Student: The target is a translation elongation factor EFTu/EF1A C-terminal domain-containing protein from Alphaproteobacteria.

Target sequence: MDGDVIRIRAMIRLLGAFEGGRPSPIRGSYRPSHNFFGPADRAMMIGFIDLPEGSELRPGESMEASIAFWQAPGLDELLHPGRQWRIQEGLRLVGIGTVLAVLPPGEDQ

Starting antibody Fv: VH: DVQLQESGPGLVKPSQSLSLTCSVTGYSITDTFLWSWIRQFPGNKLEWMGYINVDGNTKFNPSLKSRFSITRDTSKNQFFLKLNSVTTEDTATYYCTRYDFLSPSLDFWGQGTSVTVSS VL: DIQLTQTTSSLSASLGDRVTISCRASQDISNELNWYQQKPDGTVKLLIYYASNLASGVPSRFTASGSGRDYSLAISNLEQEDIATYFCQQSESLPATFGGGTKLEIK

Tutor: The structures and binding effects here are computed rather than measured, and could be mistaken.

Student: Consider heavy-chain Y99F/F101D, numbering each chain sequentially. Does this step raise, lower, or preserve binding?

Tutor: It lowers predicted binding sharply. In the starting design, our baseline, both residues sit in CDR-H3. Y99 rests against the target's F18 and hydrogen-bonds to its E19, while F101 contacts the target's L15, E19 and L93 and makes a backbone hydrogen bond to R13. The variant has no reliable placement on the target. Losing the hydroxyl could hurt, as could putting an acid beside E19.

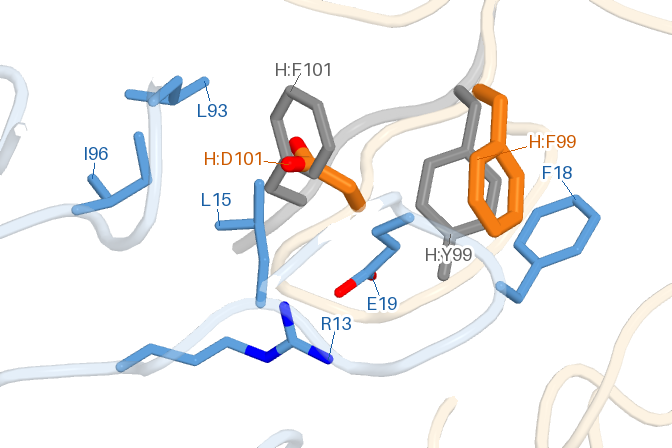
Heavy-chain Y99F/F101D is overlaid on the earlier pose near target R13, F18 and E19, with old side chains gray, new ones orange and target residues blue. These views use one predicted model apiece and draw its polar contacts as dashes; the discussion ignores those that don't recur across predictions.

Student: Does light-chain S93F weaken the hold on the target?

Tutor: Yes, the predicted hold is reduced. This CDR-L3 serine only grazes the target's F18, yet with phenylalanine the binding arrangement becomes uncertain. So faint a contact doesn't explain the loss, though a bulky ring might disturb the loop.

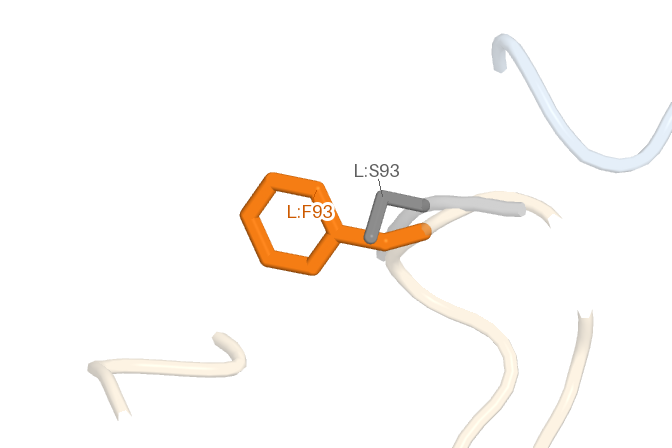
Light-chain S93F is shown, with no target residue near enough to draw.

Student: Would the heavy-chain F101Y/P104L variant bind less well than the baseline?

Tutor: Yes, it is expected to bind far less well. P104 in CDR-H3 lies against the target's R13, which the backbone of heavy-chain F101 also holds. No dependable pose emerges for the variant. The added hydroxyl may suit the partly hydrophobic surroundings poorly, or the loop may need proline's rigidity; this step can't separate them.

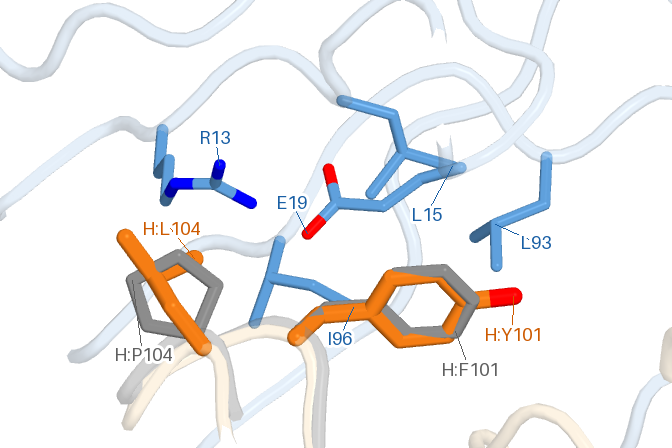
Heavy-chain F101Y/P104L is shown with target R13, L15, E19 and L93.

Student: Explain whether light-chain L94W/A96V gains or loses affinity.

Tutor: It loses a great deal of predicted affinity. Both original CDR-L3 residues touch the target's F18, as do light-chain S91 and heavy-chain W48, Y51 and Y99, forming a pocket around its ring. The variant can't be placed with confidence. I suspect that enlarging two walls leaves the ring too little room.

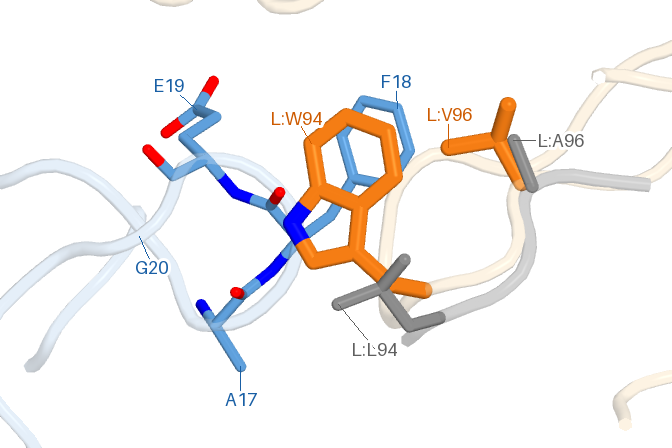
Light-chain L94W/A96V is superimposed on the earlier pose beside target A17, F18, E19 and G20.

Student: Does heavy-chain F101L reduce binding?

Tutor: No, it increases predicted binding and becomes the baseline. Leucine keeps the backbone hydrogen bond to the target's R13 and the packing on L15 and E19, but gives up L93. Elsewhere, the salt bridge to the target's R86 passes from heavy-chain D31 to D55, and heavy-chain T32 stops packing against R86. A smaller hydrophobic side chain may let the antibody settle a little differently.

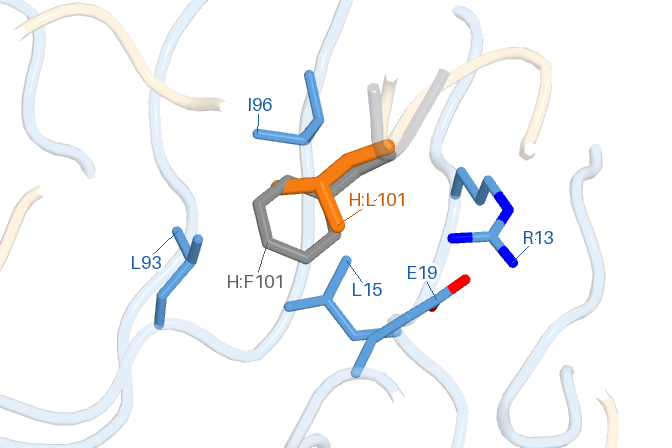
Heavy-chain F101L is shown among target R13, L15, E19 and L93.

Student: Take light-chain E32H. Does binding rise, fall, or stay level?

Tutor: It rises in the prediction, so this mutation joins the baseline. The CDR-L1 glutamate forms a salt bridge with the target's R13, but also sits close to the target's negatively charged E19. Histidine instead lies against the target's G60 and hydrogen-bonds to its backbone. Relief from repulsion, together with the new contact, plausibly outweighs the lost bridge.

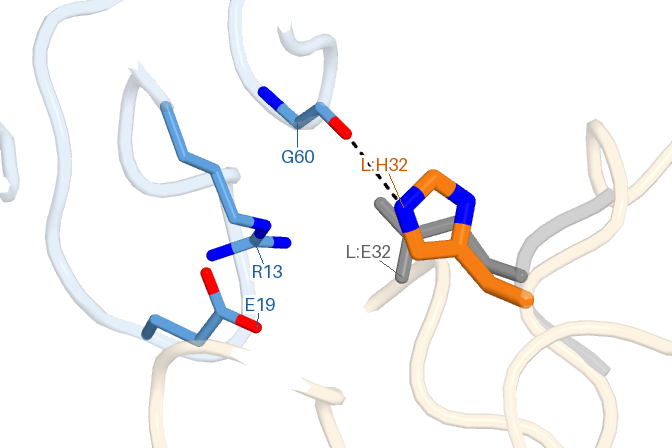
Light-chain E32H is shown with target R13, E19 and G60.

Student: Does heavy-chain L34T with light-chain S91T loosen the hold?

Tutor: Yes, the modelled hold is much weaker. Heavy-chain L34 in CDR-H1 leans on the target's E19, and the shorter threonine keeps no stable contact. Light-chain T91 touches the target's F18, as serine does. Heavy-chain T32 also loses its hydrogen bond to the target's R86 while gaining contact with I96. A gap beside E19 or crowding around F18 could be responsible.

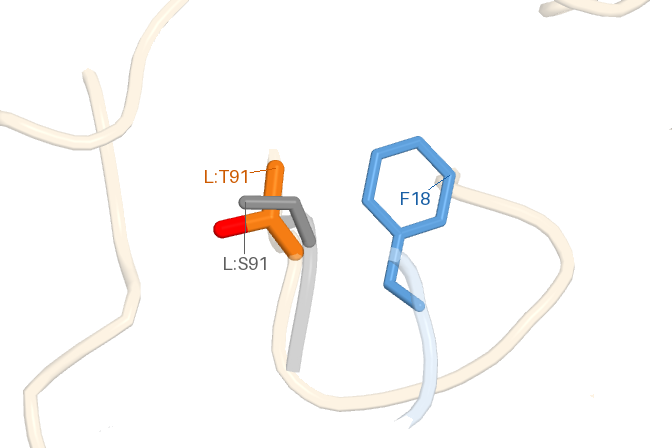
Light-chain S91T is shown next to target F18.

Student: Would heavy-chain T32D/V54P bind less well than the baseline?

Tutor: No, it is predicted to bind better, and both mutations carry forward. In CDR-H1, T32 hydrogen-bonds to the target's R86 and touches L93; aspartate makes a salt bridge with R86 and packs against it and I96. In CDR-H2, V54 rests on the target's P39, whereas proline only brushes P39 and R86. An acid suits the positive arginine, but neither mutation can take the credit alone.

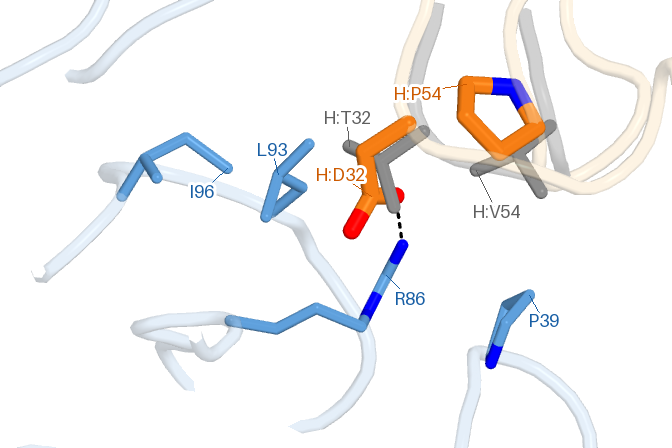
Heavy-chain T32D/V54P is shown with target P39, R86, L93 and I96.

Student: Explain whether light-chain L94I gains or loses affinity against this baseline.

Tutor: Neither; predicted affinity is about conserved, and the baseline keeps leucine. Both side chains press against the target's F18. This wall of the pocket seems to accept different branching when size and hydrophobic character stay the same.

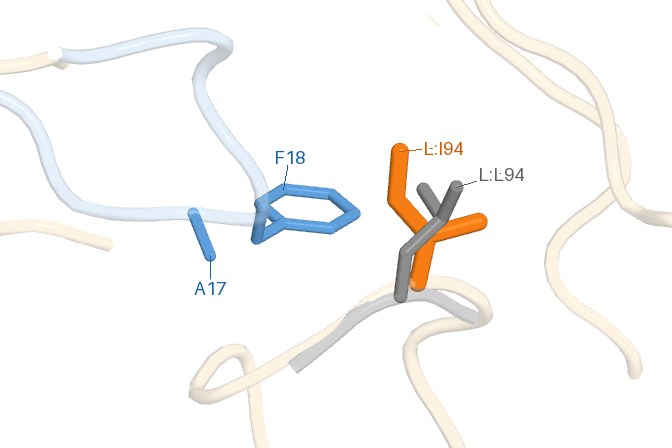
Light-chain L94I is shown beside target A17 and F18.

Student: Does heavy-chain Y51M with light-chain S91N reduce binding?

Tutor: Yes, it greatly reduces computed binding. Heavy-chain Y51 in CDR-H2 now packs against the target's F18 and E19 and hydrogen-bonds to the backbone of both. Methionine retains only the F18 packing, and heavy-chain L34 also loses touch with E19. Light-chain N91 still meets F18. The missing hydrogen bonds are a likely cause, although the asparagine could contribute.

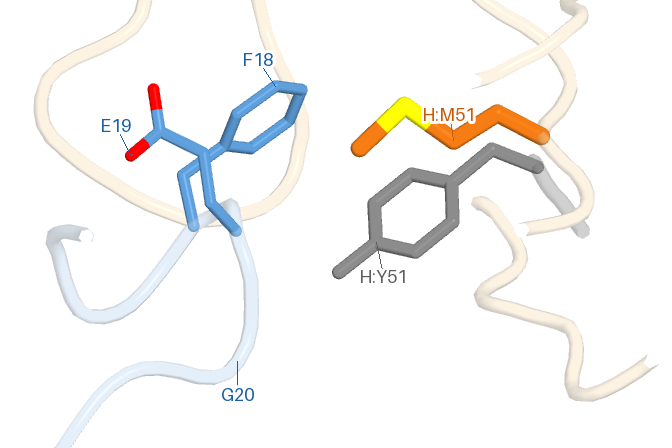
Heavy-chain Y51M is shown with target F18, E19 and G20.

Student: Consider heavy-chain D32F. Does it raise, lower, or preserve binding?

Tutor: It roughly preserves predicted binding, so aspartate stays. Phenylalanine gives up the salt bridge to the target's R86, but keeps the packing on R86 and I96 and extends it to Q84 and W85. Broader packing apparently makes up for the charge pair, so this position need not be acidic.

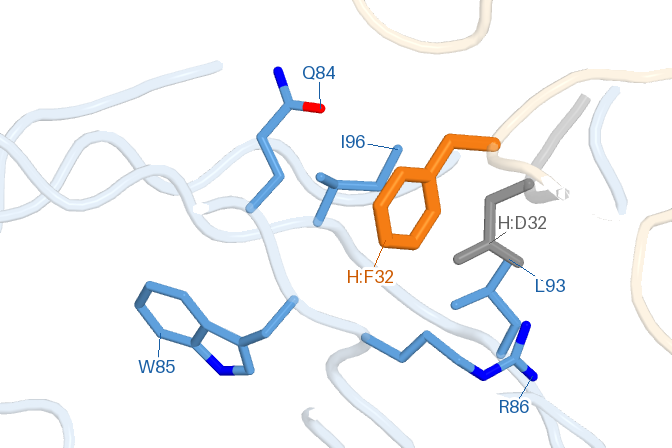
Heavy-chain D32F is shown with target Q84, W85, R86 and I96.

Student: Does heavy-chain P104D with light-chain Y50S weaken the hold?

Tutor: Yes, the predicted hold is greatly reduced. Heavy-chain P104 rests on the target's R13, while light-chain Y50 in CDR-L2 just skims its G60. The variant has no trustworthy pose. An acid near R13 may look attractive, but the target's E19 is nearby too. Losing the proline's rigidity or the tyrosine's bulk might also unsettle the loops.

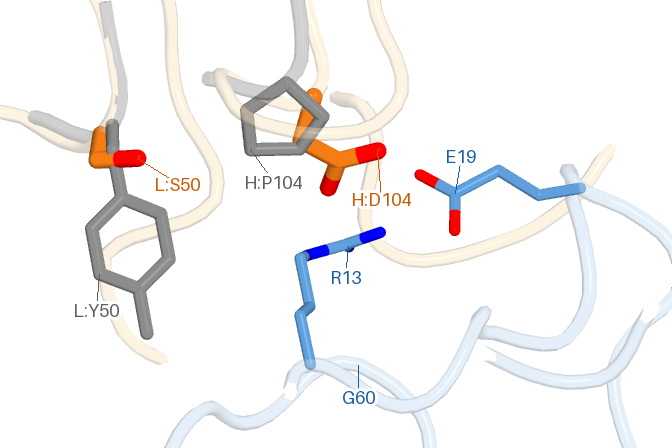
Heavy-chain P104D and light-chain Y50S are overlaid on the earlier pose near target R13, E19 and G60.

Student: Would heavy-chain Y51I/L102Q bind less well than the baseline?

Tutor: Yes, much less well by prediction. Y51 grips the backbone of the target's F18 and E19, and L102 in CDR-H3 lies against the target's Q84 and I96. The variant's position is too uncertain to read new contacts. Isoleucine cannot make tyrosine's side-chain hydrogen bonds, and polar glutamine is probably a poorer partner for I96, so both are suspects.

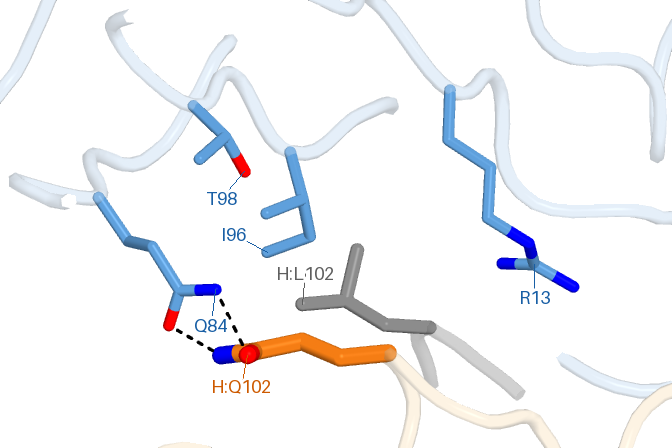
Heavy-chain L102Q is shown with target R13, Q84, I96 and T98.

Student: Explain whether heavy-chain L102I/P104F gains or loses affinity.

Tutor: It loses predicted affinity by a wide margin. Isoleucine keeps leucine's contact with the target's I96 but drops Q84. Phenylalanine touches the target's R13, as proline does, and also reaches E19 and G60, so wider contact is no guarantee of improvement. Leucine, aspartate and now phenylalanine at heavy-chain 104 all appear in poor variants. That suggests proline shapes the loop, though each comes with a second mutation.

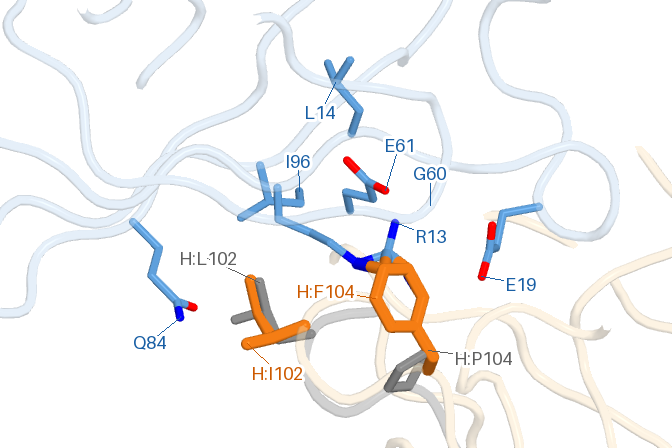
Heavy-chain L102I/P104F is shown with target R13, E19, G60, Q84 and I96.

Student: Does light-chain A96V on its own reduce binding?

Tutor: Yes, it reduces predicted binding severely. Valine touches the target's F18 just as alanine does, so the contacts alone don't reveal why. My inference is that two extra methyl groups overfill a snug pocket. This mutation could be enough to account for the earlier light-chain L94W/A96V result, leaving tryptophan's own effect unknown.

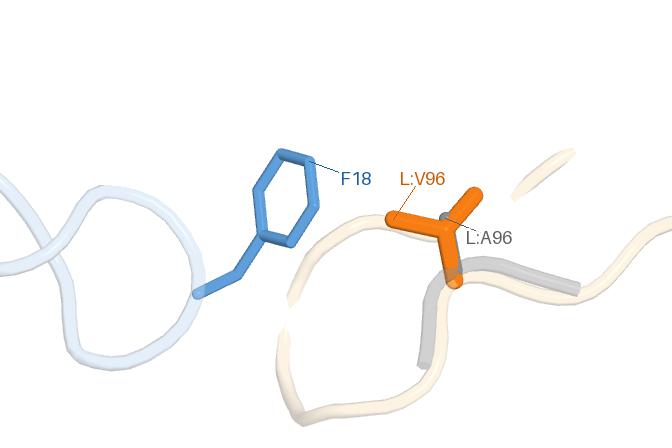
Light-chain A96V is shown against target F18.

Student: Take heavy-chain L34E/D55G. Does binding rise, fall, or stay level?

Tutor: It falls steeply in the prediction. L34 packs against the target's E19, and D55 in CDR-H2 forms a salt bridge with the target's R86. No convincing arrangement is found for the variant. Glutamate would bring a like charge toward E19, and glycine removes the bridge, so either or both could matter.

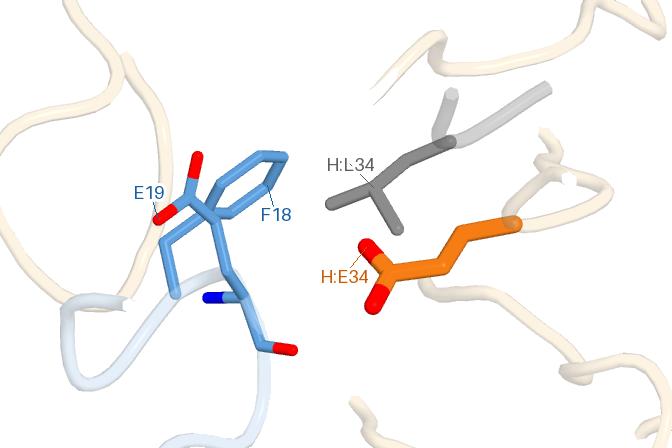
Heavy-chain L34E is shown near target F18 and E19.

Student: Does heavy-chain Y51M alone loosen the hold?

Tutor: Yes, the computed hold is far weaker. Methionine again touches the target's F18 but loses the packing on E19 and the hydrogen bonds to both backbones, and heavy-chain L34 again parts from E19. The loss therefore doesn't require light-chain S91N. Together with the isoleucine variant, this suggests that hydrophobic bulk cannot replace tyrosine's ring and hydroxyl.

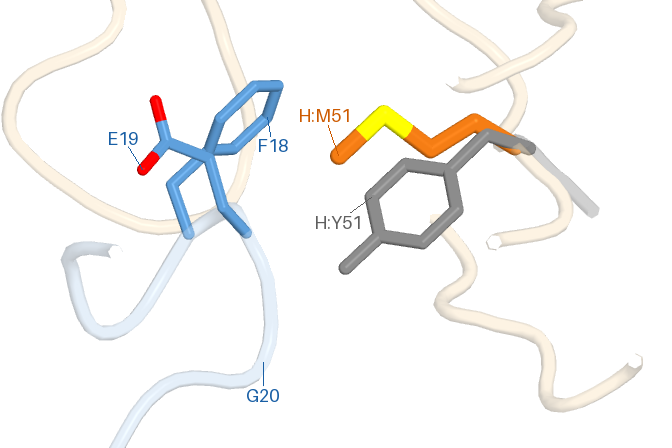
Heavy-chain Y51M is shown alongside target F18, E19 and G20.

Student: Which design is best overall?

Tutor: The one carrying heavy-chain T32D/V54P/F101L and light-chain E32H. It is predicted to bind far better than the start, with a confidently modelled interface.

Its sequence is: VH: DVQLQESGPGLVKPSQSLSLTCSVTGYSITDDFLWSWIRQFPGNKLEWMGYINPDGNTKFNPSLKSRFSITRDTSKNQFFLKLNSVTTEDTATYYCTRYDLLSPSLDFWGQGTSVTVSS VL: DIQLTQTTSSLSASLGDRVTISCRASQDISNHLNWYQQKPDGTVKLLIYYASNLASGVPSRFTASGSGRDYSLAISNLEQEDIATYFCQQSESLPATFGGGTKLEIK

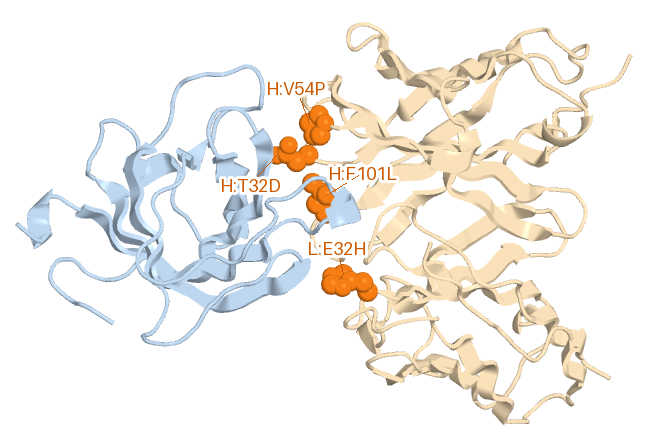
The whole final complex is shown with the target pale blue, the binder pale orange and the side chains that differ from the start as orange spheres.

Student: What does this target want from a binder?

Tutor: The predictions favor a snug pocket for the target's helical F18, lined by heavy-chain W48, Y51 and Y99 and light-chain S91, L94 and A96. Light-chain 96 should stay small, while 94 accepts leucine or isoleucine. Heavy-chain 51 wants tyrosine, which also hydrogen-bonds to the target's backbone.

Around the target's E19, they favor a hydrogen bond from heavy-chain Y99 and packing from leucines at heavy-chain 34 and 101. Histidine at light-chain 32, reaching the target's G60, does better than glutamate. The target's R13 is held by the backbone of heavy-chain L101 and by P104.

At the target's R86 and I96, heavy-chain 32 can offer either an acid or an aromatic ring, supported by heavy-chain D55 pairing with R86 and L102 covering Q84 and I96.

The predictions argue against valine at light-chain 96, phenylalanine at light-chain 93 and methionine at heavy-chain 51. They also discourage acids near the target's E19 and, on the weaker evidence of paired mutations, replacing heavy-chain L34, L102 or P104.